Our target is a thioesterase from Pseudomonadota, or possibly one domain of it.

Target sequence: MSPTELQQFLHRNVPLSQAMQVDVDSIEAERLVLSAPMAPNQNQHGTVFGGSAATLGVLAAWSLLHTRLTRQAVHCKLVVQRSAMEYEAPMSGRFTATATLGLDTHWDQFLATYLARGKARIQVQAVLQCAGQRAGRFSGEFVAVREGAVTATP

Starting binder: VSEEEARELEEFPRRFEEQGYLEGFARKARERAARGEDDEDNPSEEEERDIAAALEYVRALSRYRELAARLQ

In silico complex, binder last:
């Protein structure tokens, strides 16, 4: 999946990402970068709204999992169960969220558990940056479940 | 591609895909759930064996895809 294809997918299926003007900057096997401009994402003080920062973080993390699952031909319902956002500095201007995955053994175990049990959990981290400086940290626990299965957690 | 690598490429579809490996995992997971044996914190011995087998499959698939990509 190319950055352009993922961006179109996000805007179509998550209309908030279109309203935020989210761009897909890069897609790699273990790393994905989203960006957004400040204008539709600003607070009343002329900095990035904290809600938009957290949203860009969860979208980057979700997108990294989605693209990797899709490349491996795994079709599942993928949802965030819990997340946390650490706001470390204000952001003024275009901001990015960089999602990363850990060692391949975490991924292999996650996928194996999903295949064997129809449900698996994985943690994803993302870093929020503005003007080349780190401004926040996102973490999320995501759940993959078989489509059409009764889910215990959305 | 070495002779051993060529054998790996030929064996993967026969061993995993033609034997219905993925369908088997999905069926067993549904059967365990229907029996109420789907405890995430306390997996049965059967579930542990299935997870181990799925891990073997995942690693074999990754290897197969690496080799297949080198032949393009």
């Amino acid at each position: 999946m190319s950055p352009t294809e993922l961006q179109q997918f996000l805007h179509r299926n998550v209309p908030l990402s279109q309203a935020m003007q989210v761009d897909v900057d890069s897609i790699e096997a273990e790393r994905l970068v989203l960006s957004a401009p400040m204008a539709p994402n600003q607070n009343q003080h002329g900095t990035v709204f904290g809600g938009s920062a957290a949203t860009l973080g969860v979208l980057a993390a979700w997108s990294l999992l989605h693209t990797r699952l899709t490349r491996q031909a795994v079709h599942c319902k993928l949802v965030v169960q819990r997340s946390a956002m650490e706001y470390e500095a204000p952001m003024s201007g275009r901001f990015t969220a960089t999602a990363t995955l850990g060692l391949d053994t975490h991924w292999d175990q996650f996928l194996a558990t999903y295949l064997a049990r129809g449900k698996a959990r994985i943690q994803v981290q993302a870093v929020l940056q503005c003007a080349g400086q780190r401004a926040g940290r996102f973490s999320g626990e995501f759940v993959a479940v078989r489509e059409g299965a009764v889910t215990a957690t959305p | 591609v070495s002779e051993e690598e060529a054998r790996e490429l030929e064996e993967f579809p026969r061993r995993f895909e033609e034997q219905g490996y993925l369908e088997g995992f999905a069926r067993k997971a549904r059967e365990r759930a229907a029996r109420g044996e789907d405890d995430e914190d306390n997996p049965s011995e059967e579930e542990e064996r299935d997870i181990a087998a799925a891990l073997e499959y995942v690693r074999a698939l990754s290897r197969y895809r690496e080799l297949a990509a080198r032949l393009q």

The site is mostly helical, taking in R68, Q72 and a stretch from D104 to R117, with K119 and R121 on a strand and R146 in a loop. The binder faces it with its second and third helices and the loop between them. Every residue we discuss numbered 68 or higher is the target's; the rest are the binder's.

All structures and outcomes here come from prediction, and none has been measured. We compare each variant with the best design so far, the incumbent.

## Variant 1

We begin with A26V and S62R. A26, on the second helix, grazes L115 and R146; S62, on the third, has no steady contact.

The variant scores above the starting design and becomes the incumbent. V26 packs on R146, while R62 forms salt bridges with D104 and D108, despite the like charge of R68 nearby. Pairing with those acids probably helps, though either substitution could contribute.

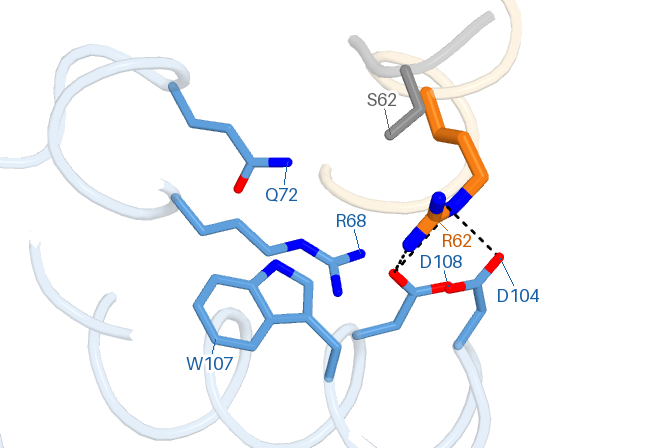
S62R near target R68, D104 and D108, with the old side chain gray, the new one orange and target residues blue. Throughout, dashed lines are the polar contacts of just the one model drawn; the description keeps to bonds found in a majority of the models.

## Variant 2

Next come V26E and P43L. V26 packs on R146, and P43, in the loop, has no steady partner.

This scores below the incumbent. E26 only brushes R146. L43 packs on R117, but E40 and E47 stop doing so, which may be a poor trade.

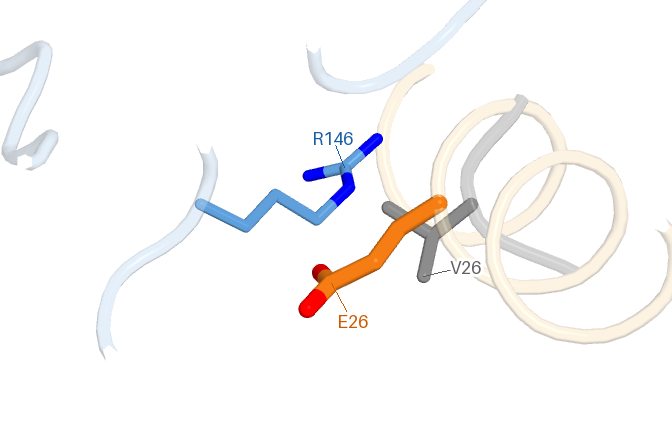
V26E beside target R146.

## Variant 3

Here we have A29W, D38Y, R59K and R62E. A29 packs on R117, D38 and R59 graze R117 and D108 respectively, and R62 bridges the two aspartates.

The variant scores far below the incumbent, and the prediction cannot place it reliably. Glutamate could repel the aspartates, and tryptophan could crowd R117, but we cannot separate these effects.

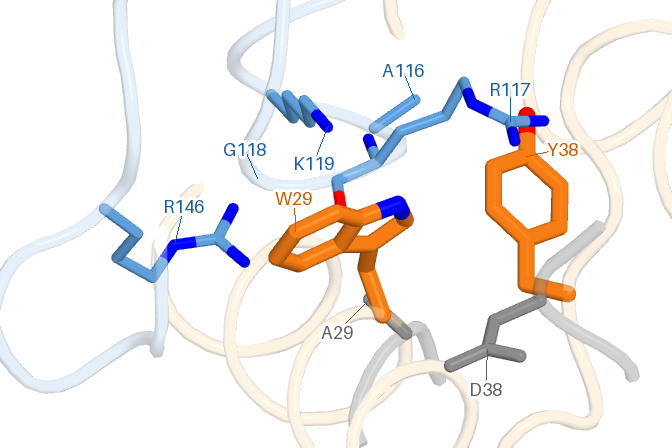
A29W and D38Y overlaid on the incumbent's pose, near target A116, R117 and K119.

## Variant 4

Now consider D39E, E40D, L55F and R65N. In the loop, D39 makes a backbone hydrogen bond to R117 and E40 pairs with R121. On the third helix, L55 packs on D108 and A112, and R65 skims Q72.

Together they score below the incumbent. F55 adds contact with Q109 and N65 has no steady partner. The loop finds other backbone bonds but loses its R121 salt bridge, one possible cost.

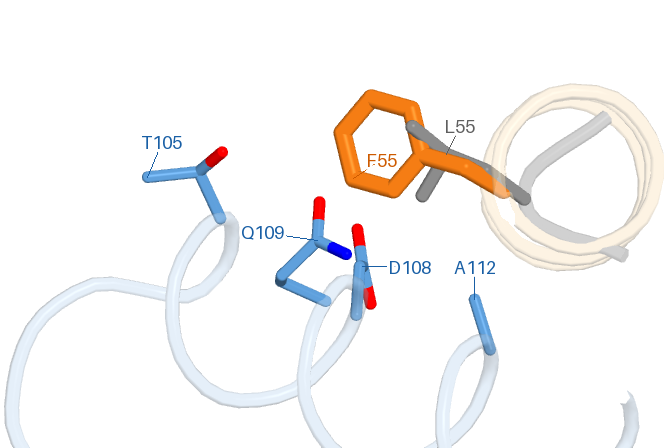
L55F beside target D108, Q109 and A112.

## Variant 5

This variant combines E11D, P13I, V26E and E47A. The first two sit on the first helix without steady contacts. V26 packs on R146, and E47 pairs with R117.

It scores above the incumbent and takes its place. E26 now forms a salt bridge with R146, while D11, I13 and A47 make no steady contact. That bridge may offset the one lost at 47. Yet V26E also appeared in variant 2, without the bridge, so its value seems to depend on context.

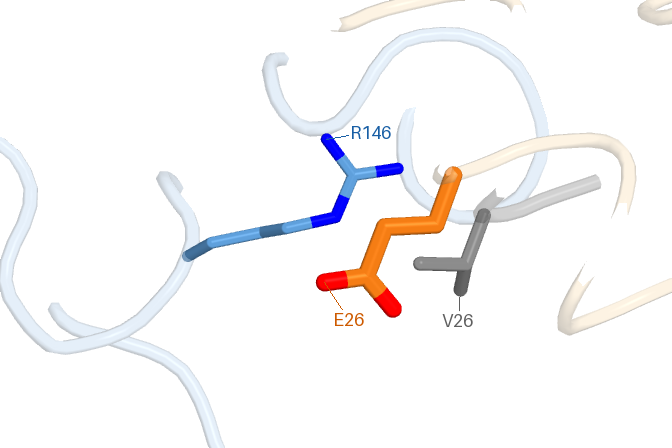
V26E with target R146.

## Variant 6

We turn to L22N, F25E, R59L and R62M. On the second helix, L22 grazes L115 and F25 packs on L115 and A116. R59 skims D108, and R62 holds both aspartates.

The result scores far below the incumbent, with no dependable pose. Removing hydrophobic cover and charge pairing together is a plausible cause.

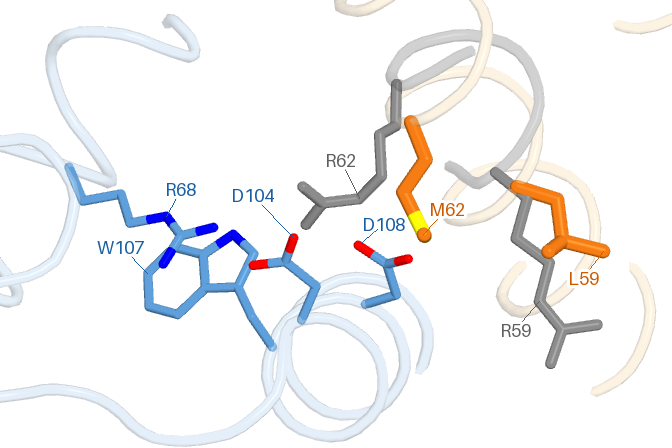
R62M and R59L overlaid on the incumbent's pose, near target D104, W107 and D108.

## Variant 7

E40D and R62K both preserve charge. E40 bonds to R117 and R121, and R62 to D104 and D108.

The pair scores below the incumbent. D40 forms salt bridges with R117, K119 and R121, and K62 keeps both acidic partners. However, the backbone bond at 40 and the packing on D104 disappear, suggesting that shape matters alongside charge.

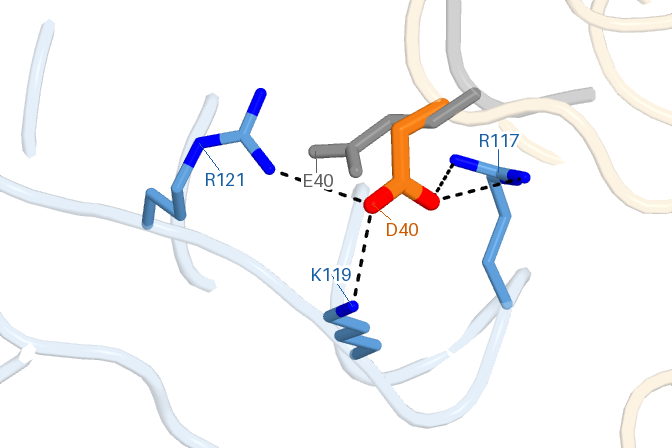
E40D among target R117, K119 and R121.

## Variant 8

Next are L55M and R62Y. L55 rests on D108 and A112, while R62 pairs with the aspartates.

This one scores far below the incumbent. M55 adds Q109, and Y62 hydrogen-bonds to Q72 and W107. These contacts apparently cannot replace the salt bridges, and some packing by F25 and I51 also goes.

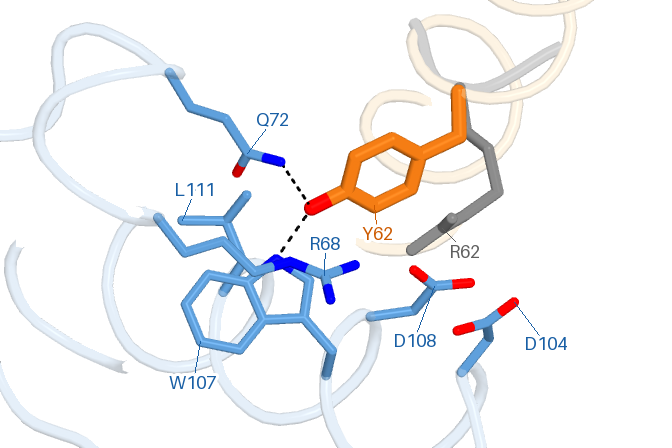
R62Y near target Q72, D104, W107 and D108.

## Variant 9

E26N and L55V alter the salt bridge to R146 and the packing on D108 and A112.

The variant scores about level with the incumbent, which stays. N26 hydrogen-bonds to R146 and to the backbone of L115, A116 and G118, while V55 packs on Q109 and A112. A neutral polar network may be able to stand in for the charge pair.

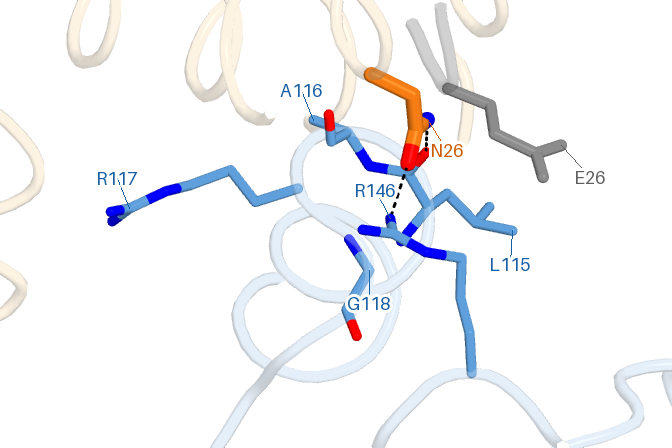
E26N beside target L115, A116, G118 and R146.

## Variant 10

Now we take A29W, D39S, P43E and A54L. A29 and D39 contact R117, P43 has no steady partner, and A54, on the third helix, packs on A112.

The combination scores far below the incumbent, and its placement is uncertain. Two close-packed alanines become bulky, so crowding is a reasonable guess.

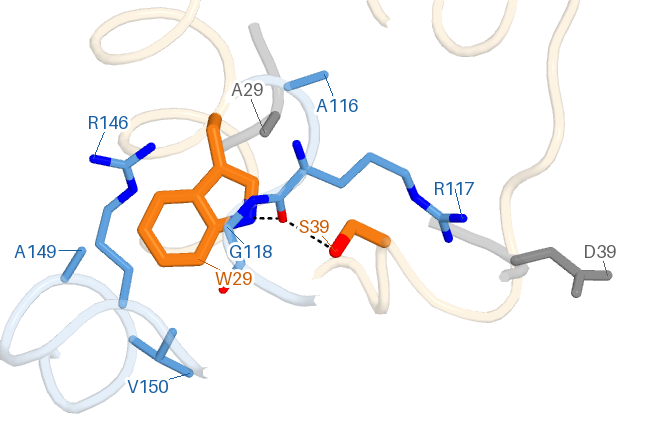
A29W and D39S near target A116, R117 and R146.

## Variant 11

A54L comes with R62N here, changing the contact with A112 and the bridges to the aspartates.

Again the variant scores far below the incumbent and lacks a reliable pose. Extra bulk at 54, lost charge at 62, or both could be responsible.

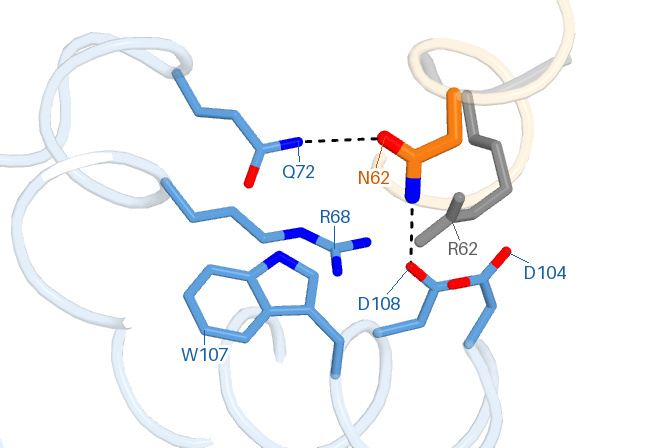
R62N near target R68, D104 and D108.

## Variant 12

I51Q and A54V both lie on the third helix, where I51 packs on A116 and R117, and A54 on A112.

They score far below the incumbent. Q51 hydrogen-bonds to T113 instead, and V54 spreads onto L115 and A116, while F25 loses both. The hydrophobic fit appears disrupted.

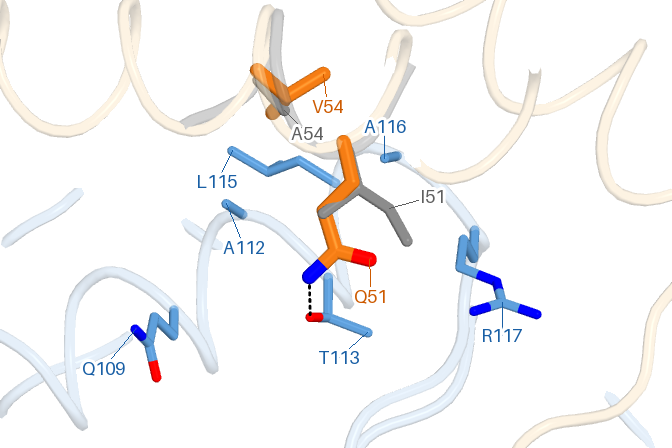
I51Q and A54V facing target A112, T113, L115 and A116.

## Variant 13

Here R32S accompanies R62Y. R32, on the second helix, only brushes A116; R62 bridges the aspartates.

This scores far below the incumbent. S32 has no steady contact, and Y62 hydrogen-bonds to D104 but cannot form a salt bridge. E26 also loses its bridge to R146. As in variant 8, lost charge pairing is a likely factor.

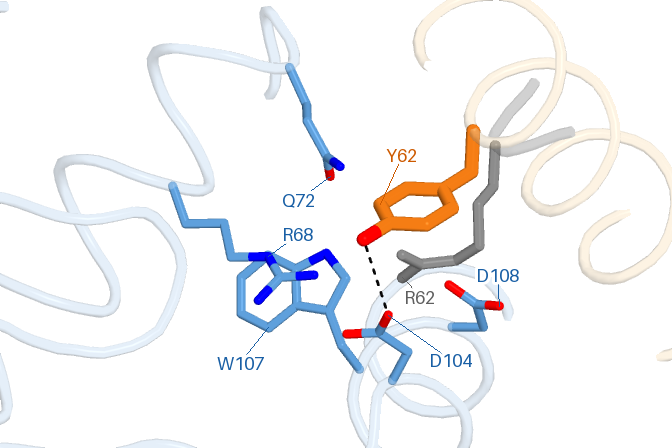
R62Y beside target D104 and D108.

## Variant 14

Consider L22W, E40H, I51L and Y57A. L22 grazes L115, E40 bonds to R117 and R121, I51 packs on A116 and R117, and Y57 covers L115 from the third helix.

The variant scores far below the incumbent, and the binder shifts. W22 reaches L115 and the Q72 backbone, and L51 packs on A112, T113 and A116. But H40 hardly engages, A57 has no steady contact and E26 leaves R146, losses that probably outweigh the gains.

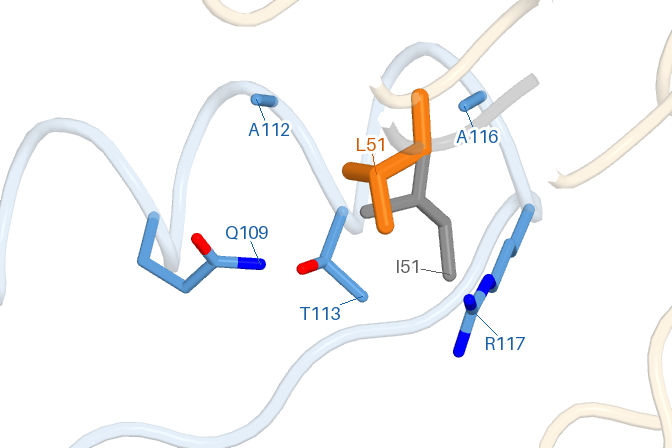
I51L near target A112, T113, A116 and R117.

## Variant 15

D50Y and A54S change a third-helix residue that skims A116 and the alanine against A112.

The pair scores far below the incumbent. Y50 packs on A116 and S54 on A112 and L115, but F25 and Y57 both lose L115. The new side chains may displace better partners.

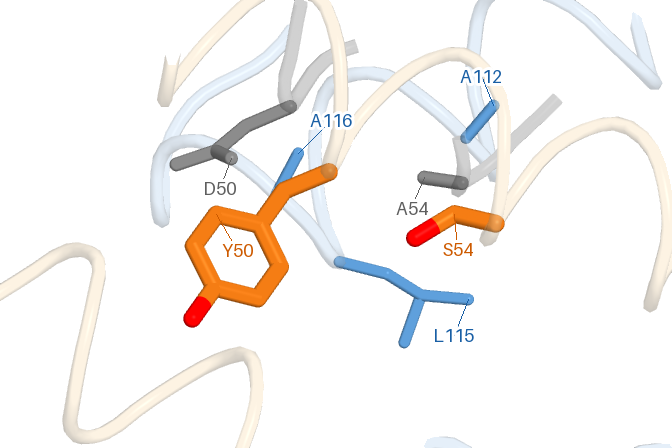
A54S and D50Y facing target A112, L115 and A116.

## Variant 16

S2L sits on the first helix and S44T in the loop. Neither serine has a steady target contact.

This variant scores above the incumbent and replaces it. The new residues have no steady partners either, so contacts do not explain the gain.

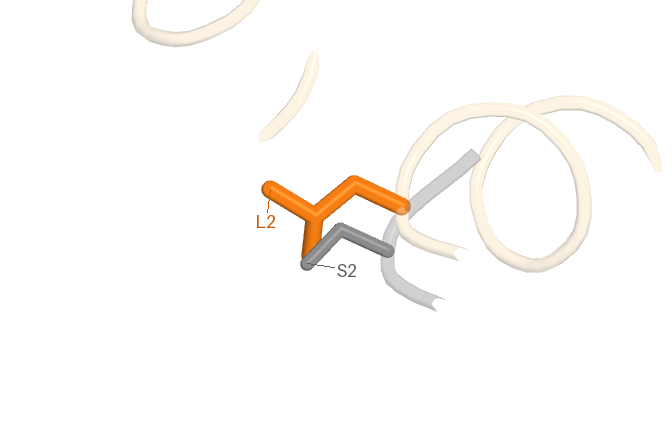
S2L, with no target residue close enough to show.

## Variant 17

Here are F25Y, A29E, R30L and A54F. F25 packs on L115 and A116, A29 on R117 and A54 on A112; R30 has no steady contact.

The set scores far below the incumbent. E29 gains a salt bridge with R117, L30 stays unengaged, and F54 covers A112, L115 and A116. Y25 and Y57 both miss L115, again suggesting disturbed packing.

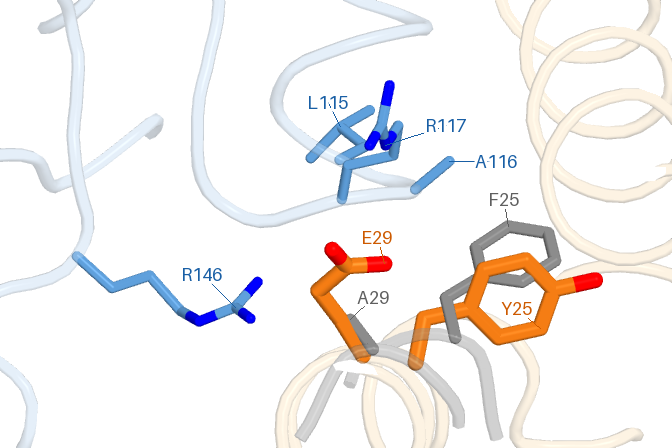
F25Y and A29E near target L115, A116 and R117.

## What the predictions favor

Variant 16 is the best overall. It scores far above the start, has a confidently predicted interface, and carries S2L, E11D, P13I, A26E, S44T, E47A and S62R.

Final binder: VLEEEARELEDFIRRFEEQGYLEGFERKARERAARGEDDEDNPTEEAERDIAAALEYVRALRRYRELAARLQ

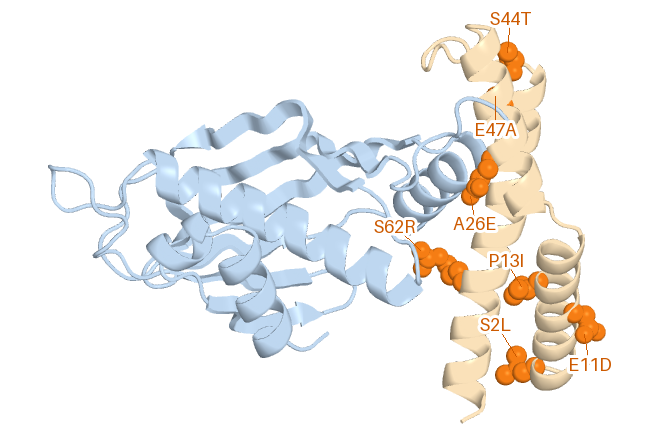
The final complex, with the target pale blue, the binder pale orange and substituted side chains as orange spheres.

The predictions favor a hydrophobic center, with binder L22, F25, I51, A54, L55, Y57 and V58 covering target L111, A112, L115 and A116. Alanine is favored at 29 and 54: every variant replacing either scores far below its incumbent, though always with other substitutions present.

Around that center, they favor complementary charges. Arginine at 62 meets target D104 and D108, and no replacement tried, even lysine, appears in a variant that keeps pace. An acidic loop at 38 to 40 offers backbone bonds to R117, with E40 pairing with K119 and R121. Position 26 suits a polar partner for R146, glutamate or perhaps asparagine.

What they disfavor is removing the positive charge at 62, adding bulk at those alanines, or gaining new contacts at the expense of the packing on L115 and A116.